The target was a glyoxalase-like domain-containing protein from Bacteroidota.

Target sequence (residues unprefixed below): MTIKEANLTLNVKDMDQSISFYTSIGLTVKSRWGNYYAQLVAPGILIGLHPASETNLAGNSGNASIGFTTDNFEEAKALLQSLSIETSDRNEAGGQFIHFNDPDGTALYFIKPKW

Starting antibody Fv (heavy chain H: and light chain L:, each numbered sequentially): VH: QVQLPESGPRLVKPSETLSLTCSVSGESISISGNSWTWIRQHPGKGLEWIGNIYYSGITNYSPSLKTRLTISIDTSKNQFYLRLNSATAADTAVYYCARDSLSIDEVTGGMVETAVWGQGTTVTVSS VL: DIVMTQSPLSLPVTPGEPASISCRSSQSLLLIFGINLLDWYLQKPGQSPQLLIYLASNRASGVPDRFSGSGSGTYFTLKISRVEAEDVGVYYCMQLFEVPYTFGQGTKVEIK

Predicted complex (target, then binder):
């Protein structure tokens, strides 16, 4: 058996809101099938969006986050500010991070590596 | 009951722009998740998908038409449009607009699809 | 582009008899949740196409239960258990898996 691809699927409360959010931070829409499923891509990741329900809850469990490396940390910071997204910056051994959330509370960050 | 009449010039000269309007009645064009679609059928041939648009502005175009094609939406008129620049005789066809809705039943988790097509309008591209 | 190949292209039938149409795709139409992104349409003479079966096996609203769809991956079948005169027209399969969405060539069903 060979794994060919991997993706990450998020349960979301509002498909249009989530698509708009992820495209505004730099992902592109690969595919959309109504309000059933959408595929968003960035280099190295495919993020699927699936509608939340009583049995498929949206929200942050606290045990995972999605990181995006950018080539311009200050530009990423300015982008999030222009979108009025709450952020917290912090320096860690691996570099500088800007932490924020998607509309359903999924933990996200931009990273500037130590160099 | 949803209806999607197509309208526009029935004769288009070569090199001019083919422009069609789909007027949506019986529902709002602003419904989340509805796909607003153009399809055409060449004389004596099968069906060809042209492209679609979601209310949010997300569009998908057939690669063979992409460089000449614009699909747009006007919510105040409850209409969406097809523009195909630089028309040729190969663009002669019956043009349909359609609405596809694909969603999850929140109670059962099952998928539901519905589709409504317009009656079609014949466009001839000729001198 | 995904090529959709229908068989047969012409299907003369006698009312009351069963009919079967196949559709094969050049690549799998199976999405990661087990959903096959394939629809069946009927275009009756002089009419616009109408959705019959969605996502391989689900009857659209108002479609009689004599119509059924089956299959997965690359091979799909539309069956009519007992053909009626109103079932004449051209049947198309259509994939929704990747842009450009594509149709099969059509199967013309006629009474004979």
């Amino acid at each position: 058996m060979t794994i060919k691809e991997a993706n990450l699927t998020l349960n979301v409360k509002d498909m249009d809101q989530s698509i708009s959010f992820y495209t505004s931070i730099g992902l592109t829409v690969k595919s959309r099938w109504g309000n059933y499923y959408a595929q968003l891509v960035a280099p190295g990741i495919l993020i699927g969006l699936h509608p939340a329900s009583e049995t498929n809850l949206a929200g942050n469990s606290g045990n995972a986050s999605i990181g995006f490396t950018t080539d311009n940390f200050e530009e990423a910071k300015a982008l999030l500010q222009s979108l009025s997204i709450e952020t917290s910056d912090r320096n860690e051994a691996g570099g500088q991070f800007i932490h924020f959330n998607d509309p359903d509370g999924t933990a996200l960050y931009f990273i500037k590596p130590k160099w | 009951q949803v209806q999607l009449p197509e309208s526009g010039p029935r004769l288009v000269k070569p090199s001019e722009t083919l422009s069609l309007t789909c007027s949506v009645s019986g529902e709002s064009i602003s419904i989340s998740g509805n796909s607003w679609t153009w399809i055409r059928q060449h004389p004596g041939k099968g069906l060809e998908w042209i492209g679609n648009i979601y209310y949010s502005g997300i569009t998908n175009y057939s690669p063979s038409l992409k460089t000449r094609l614009t699909i747009s939406i006007d919510t105040s008129k409850n209409q969406f449009y097809l523009r195909l620049n630089s028309a040729t005789a190969a663009d002669t066809a019956v043009y349909y607009c359609a609405r596809d809705s694909l969603s999850i039943d929140e109670v059962t988790g099952g998928m539901v699809e519905t589709a409504v097509w317009g009656q079609g309008t014949t466009v001839t591209v000729s001198s | 582009d995904i090529v959709m190949t229908q068989s047969p292209l012409s299907l003369p039938v006698t009312p009351g008899e069963p009919a079967s149409i196949s559709c094969r795709s050049s690549q799998s139409l199976l999405l990661i949740f087990g959903i096959n992104l394939l629809d069946w349409y009927l275009q009756k003479p002089g009419q616009s196409p109408q959705l019959l079966i969605y996502l391989a096996s689900n009857r659209a609203s108002g479609v009689p239960d004599r119509f059924s769809g089956s299959g997965s991956g690359t091979y799909f079948t539309l069956k009519i258990s007992r053909v009626e005169a109103e079932d004449v027209g051209v049947y198309y399969c259509m994939q929704l898996f990747e842009v450009p969405y594509t149709f099969g060539q059509g199967t013309k069903v006629e009474i004979k």

All structures and outcomes described here were predicted by a model, and none was measured.

## Mutant 1: CDR-H1, H2 and L3

The first mutant was H:G33M + H:Y54F + L:L96F. H:G33 had grazed R32, G34 and N35, H:Y54 had hydrogen-bonded to the backbone of R32 and G34, and the L:L96 backbone had bonded to W33. Given these substitutions, the model expected essentially unaltered binding, and the starting design was retained.

Lacking a hydroxyl, H:F54 lost the hydrogen bonds but lay against D16, R32, G34 and N35. H:M33 gained a backbone bond to N35 and touched P51, while L:F96 met Y36. New packing may have offset lost polar contacts.

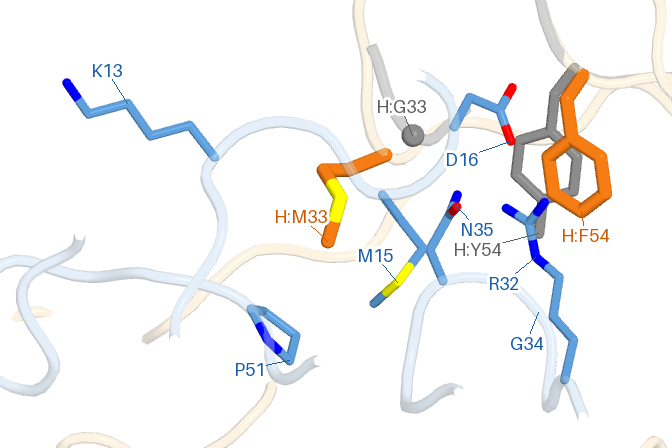
H:Y54F and H:G33M near D16, R32, G34, N35 and P51, with the old binder laid onto the new pose, old side chains gray, new ones orange and target residues blue. Here and below, any dashes link polar atoms that lie close in one sampled model; the text goes by what most predictions agree on, which may be fewer bonds.

## Mutant 2: CDR-H2 and L1

In H:I58W + L:L31I + L:I32Y, the original H:I58 had brushed I19, V29 and R32, L:L31 had rested on W33 and Y37, and L:I32 on Y37. The predicted interface became weaker.

The model could not place this binder reliably, so contacts offered no explanation. The two large aromatics may have been hard to accommodate.

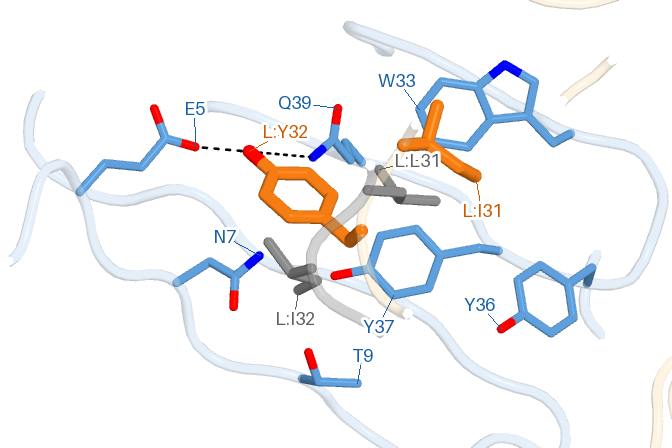
L:I32Y and L:L31I near W33, Y36 and Y37.

## Mutant 3: CDR-H3 and L1

H:S103I + L:L31F + L:L37E replaced a serine without steady target contact and two leucines that lay against W33. This mutant was predicted to bind far less tightly than the starting design.

Its placement was also uncertain. A carboxylate at L:37 would plausibly be a poor substitute for leucine beside an indole ring.

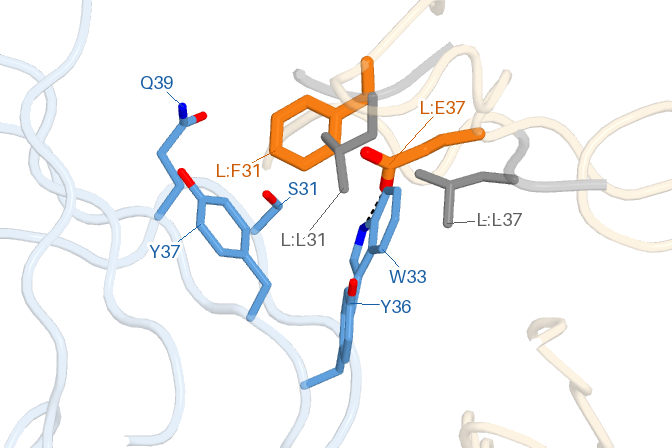
L:L31F and L:L37E near W33, Y36 and Y37.

## Mutant 4: CDR-H2 and L1

H:I58L + L:I32V + L:I35V exchanged three isoleucines. H:I58 had only skimmed the target, while L:I32 touched Y37 and L:I35 touched Y36. The result was an improvement in predicted binding, and this became the best design so far.

H:L58 settled against V29 and R32, L:V32 kept Y37, and L:V35 had no steady contact. Leucine's different branching may have suited V29 and the aliphatic stem of R32, although no substitution was tested alone.

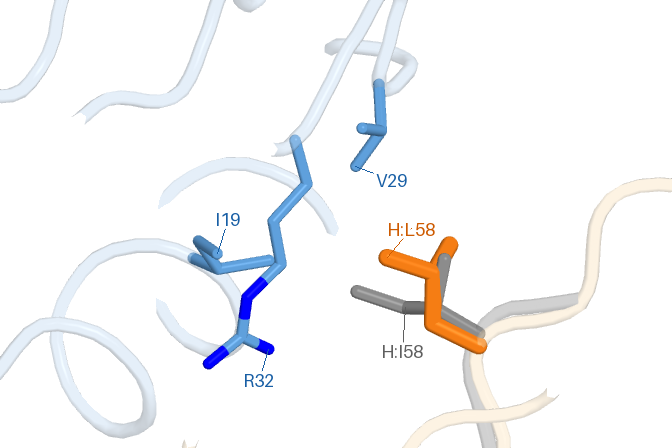
H:I58L near I19, V29 and R32.

## Mutant 5: CDR-H2

H:Y54W + H:S56D + H:L58S altered the loop facing R32, where H:Y54 bonded to the target backbone, H:S56 made glancing contact and H:L58 also covered V29. The model expected diminished binding.

H:W54 touched only G34, and neither H:D56 nor H:S58 engaged the target steadily. Unlike in mutant 1, no new packing replaced the tyrosine's bonds, and serine was probably too short to reach V29.

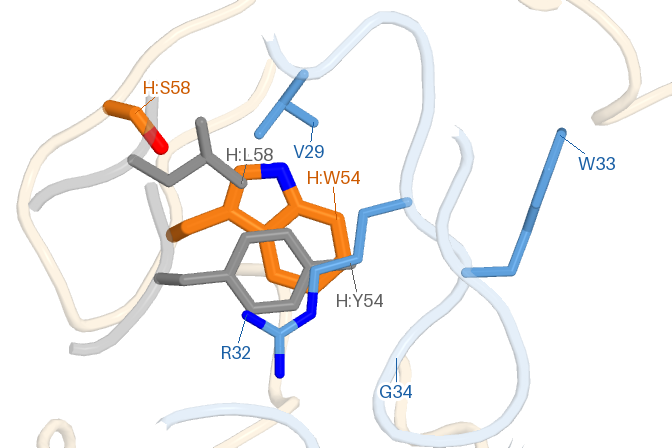
H:Y54W and H:L58S near V29, R32 and G34.

## Mutant 6: CDR-H2, L1 and L3

Before H:S56G + L:F33Y + L:Y101T, L:F33 had lain against T9, Y37 and H50. H:S56 had grazed R32, and L:Y101 both R32 and W33. The modelled interface grew weaker.

L:Y33 kept only H50, and the two smaller residues had no steady contact. H:L102 gained Y36 and H:I104 gained H50, apparently too little to compensate.

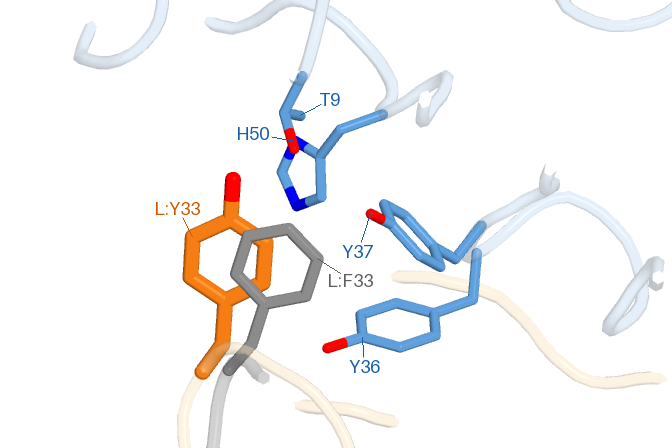
L:F33Y near T9, Y37 and H50.

## Mutant 7: CDR-L3

L:L96N + L:F97L + L:Y101N changed the residues around W33, which L:L96 bound through its backbone and the two aromatics touched lightly. The mutant was expected to bind less tightly than the best design so far.

L:N96 preserved the backbone bond and L:L97 still brushed W33, but L:N101 fell out of steady contact. These small differences explained little, though asparagines may have made the surroundings of W33 too polar.

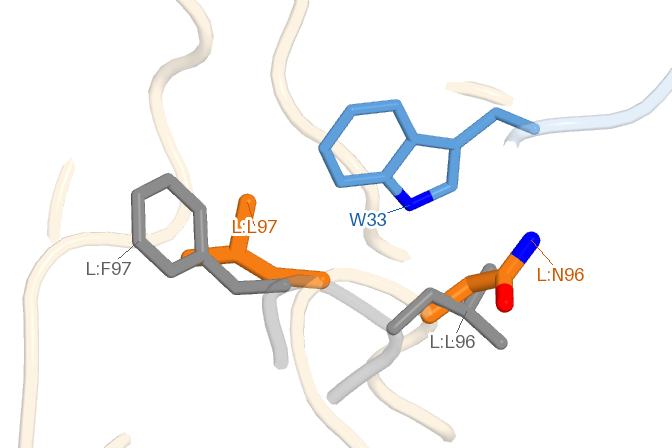
L:L96N and L:F97L near W33.

## Mutant 8: CDR-H3 and L1

In H:I104M + L:L31P + L:L37Y, the outgoing H:I104 had bridged Y36 and P51, L:L31 had bridged W33 and Y37, and L:L37 had touched W33. The computed result was a large loss of binding.

L:Y37 still met W33, but H:M104 retained only P51 and L:P31 had no steady partner. Uncovering the target's aromatic rings probably contributed, and proline may also have distorted the loop.

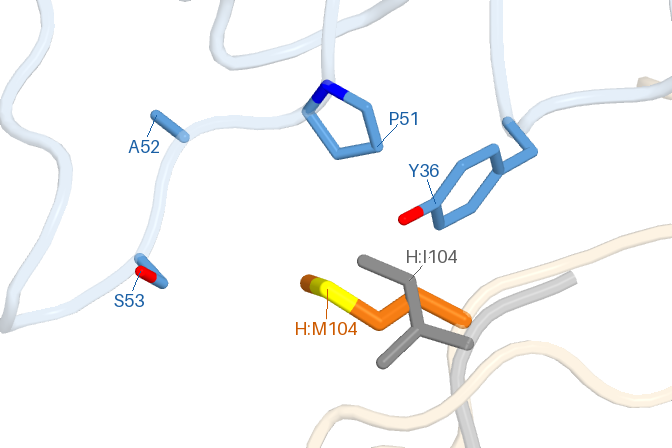
H:I104M near Y36 and P51.

## Mutant 9: CDR-H1, H3 and L3

H:G33N + H:I104T + L:F97I replaced the glycine near N35, the isoleucine spanning Y36 and P51, and the phenylalanine skirting W33. The model expected greatly diminished binding.

H:N33 touched N35, and L:I97 gained packing and a backbone bond with W33. However, H:S32 lost its hydrogen bonds to N35 while gaining packing against D16, and H:T104 lost Y36. Asparagine may have disturbed its neighbor's bonds, and threonine was perhaps too polar for the ring.

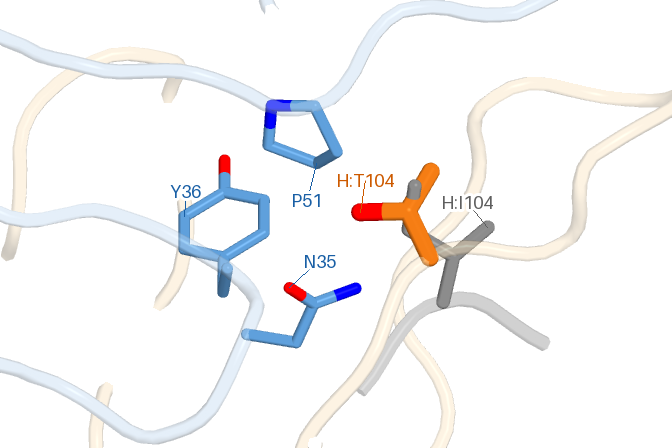
H:I104T near N35, Y36 and P51.

## Mutant 10: CDR-H3, L1 and L3

H:S103N + L:L31E + L:Y101G removed light contacts from H:S103 to Y36 and from L:Y101 to R32 and W33, along with the leucine against W33 and Y37. The predicted interface became far weaker.

The binder shifted. H:N103 hydrogen-bonded to N35 and L:E31 to Y36 and H50, while L:G101 had no steady contact. H:S32 lost a bond to N35, and L:F33 lost Y37. The new bonds probably could not repay these losses and the cost of desolvating a carboxylate.

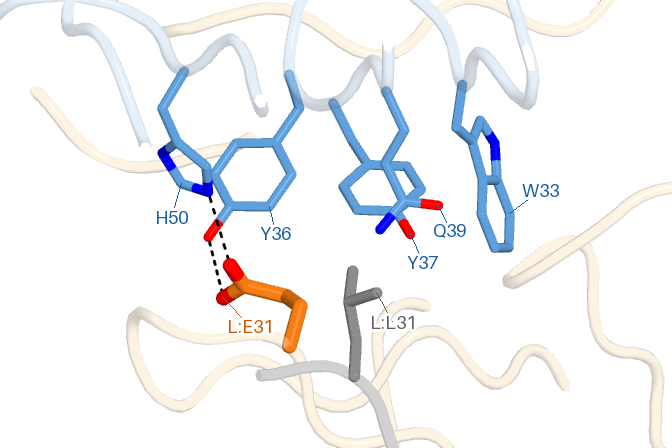
L:L31E near W33, Y36, Y37 and H50.

## Mutant 11: CDR-H2, H3 and L3

Before H:S56T + H:I104V + L:F97L, H:S56 had skimmed R32, H:I104 had spanned Y36 and P51, and L:F97 had skimmed W33. This mutant was predicted to bind more tightly, and all three substitutions were carried forward.

H:T56 reached D16, H:V104 held both Y36 and P51, and L:L97 remained marginal. Valine, nonpolar and beta-branched like isoleucine, apparently preserved a fit that methionine and threonine had not. The source of the gain was not isolated.

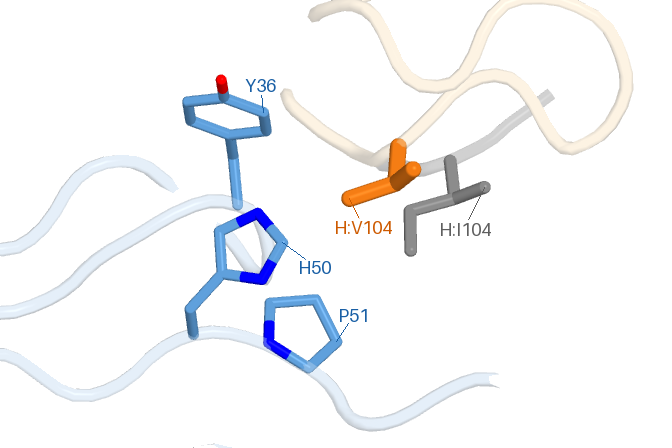
H:I104V near Y36, H50 and P51.

## Mutant 12: CDR-H2 and H3

In H:Y55W + H:L102Y + H:S103A, the original H:L102 had rested on W33 and shared a backbone hydrogen bond with N35. H:Y55 had grazed D16, and H:S103 both N35 and Y36. The result was a large loss of predicted binding.

H:Y102 kept leucine's contacts and added G34, the other two remained peripheral, and H:L58 lost R32. These changes hardly explained so large a drop, though the bulkier rings may have caused crowding.

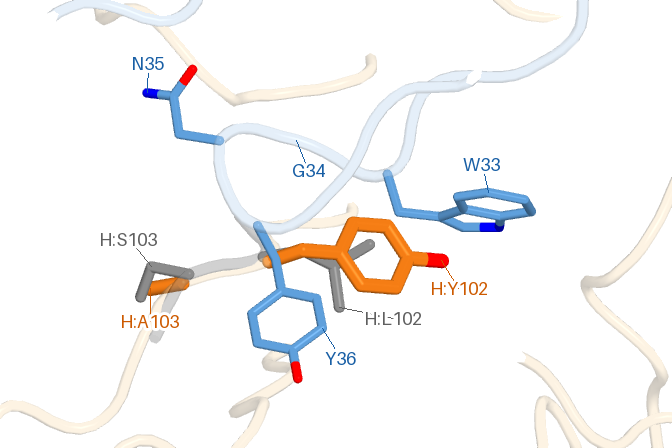
H:L102Y and H:S103A near W33, G34, N35 and Y36.

## Mutant 13: CDR-L1 and L3

L:F33Y + L:N36Q + L:L96F changed a phenylalanine touching Y37, an asparagine without steady contact, and the leucine whose backbone bonded to W33. The model expected improved binding, and this became the best design so far.

L:Y33 engaged Y37 and H50, L:F96 added packing against W33 to its backbone bond, and L:Q36 stayed unengaged. H:E106 formed a backbone bond with E54, H:L102 and L:L31 gained Y36, and H:T56 lost D16. Broader aromatic contact probably helped. Yet L:F33Y and L:L96F had each appeared earlier without a net gain, so their value may have depended on context.

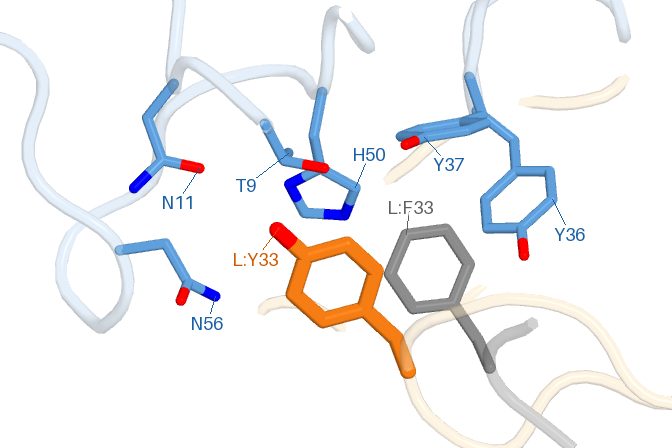
L:F33Y near T9, Y37 and H50.

## Mutant 14: CDR-H3, L1 and L3

Before H:T108A + L:V35I + L:Y101M, H:T108 had brushed T55, L:V35 now lay against Y36, and L:Y101 skirted R32 and W33. The modelled interface became weaker.

L:I35 kept Y36 and L:L31 gained Y37, but H:A108 and L:M101 lacked steady contacts. H:E106 lost its bond to E54 and L:V32 lost Y36, suggesting that these substitutions had unsettled their neighbors.

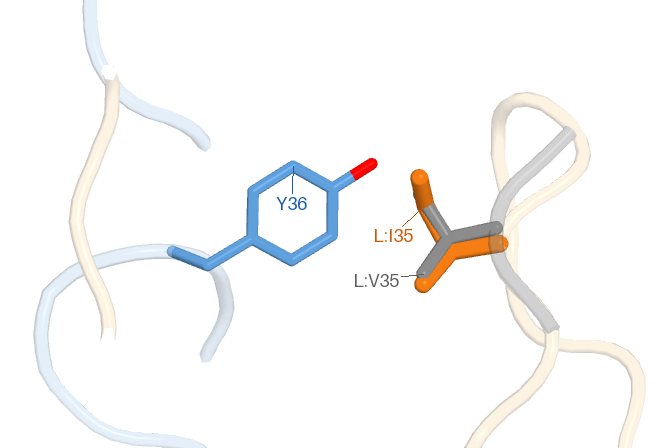
L:V35I near Y36.

## What the predictions favored

The best design overall was mutant 13, confidently modelled and predicted to bind far better than the start. It carried H:S56T + H:I58L + H:I104V + L:I32V + L:F33Y + L:I35V + L:N36Q + L:L96F + L:F97L.

Final sequence: VH: QVQLPESGPRLVKPSETLSLTCSVSGESISISGNSWTWIRQHPGKGLEWIGNIYYTGLTNYSPSLKTRLTISIDTSKNQFYLRLNSATAADTAVYYCARDSLSVDEVTGGMVETAVWGQGTTVTVSS VL: DIVMTQSPLSLPVTPGEPASISCRSSQSLLLVYGVQLLDWYLQKPGQSPQLLIYLASNRASGVPDRFSGSGSGTYFTLKISRVEAEDVGVYYCMQFLEVPYTFGQGTKVEIK

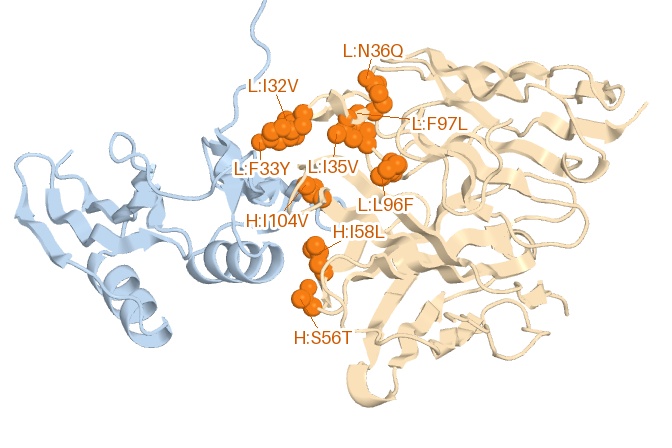
The final complex, with the target pale blue, the binder pale orange and side chains that differ from the start as orange spheres.

The predictions favored nonpolar cover for the target's W33, Y36 and Y37. Leucines at H:102, L:31 and L:37, valines at L:32 and L:35, and H:M111 supplied it, together with aromatics at L:33 and L:96. A branched aliphatic residue at H:104 suited Y36 and P51, and leucine at H:58 suited V29 and R32.

Polar recognition rested on hydroxyl-bearing residues: H:S32 with D16 and N35, H:Y54 with the backbone of R32 and G34, and H:Y55 with D16. Backbone bonds from H:L102 to N35, H:E106 to E54, L:V32 to Y36 and L:F96 to W33 completed the network.

The predictions disfavored charge among the aromatic contacts, tryptophan in CDR-H2, and disturbance of the bonds between H:S32 and N35. Every mutant that replaced L:L31 or L:Y101 also fared worse, although, as throughout, the accompanying substitutions may have shared the responsibility.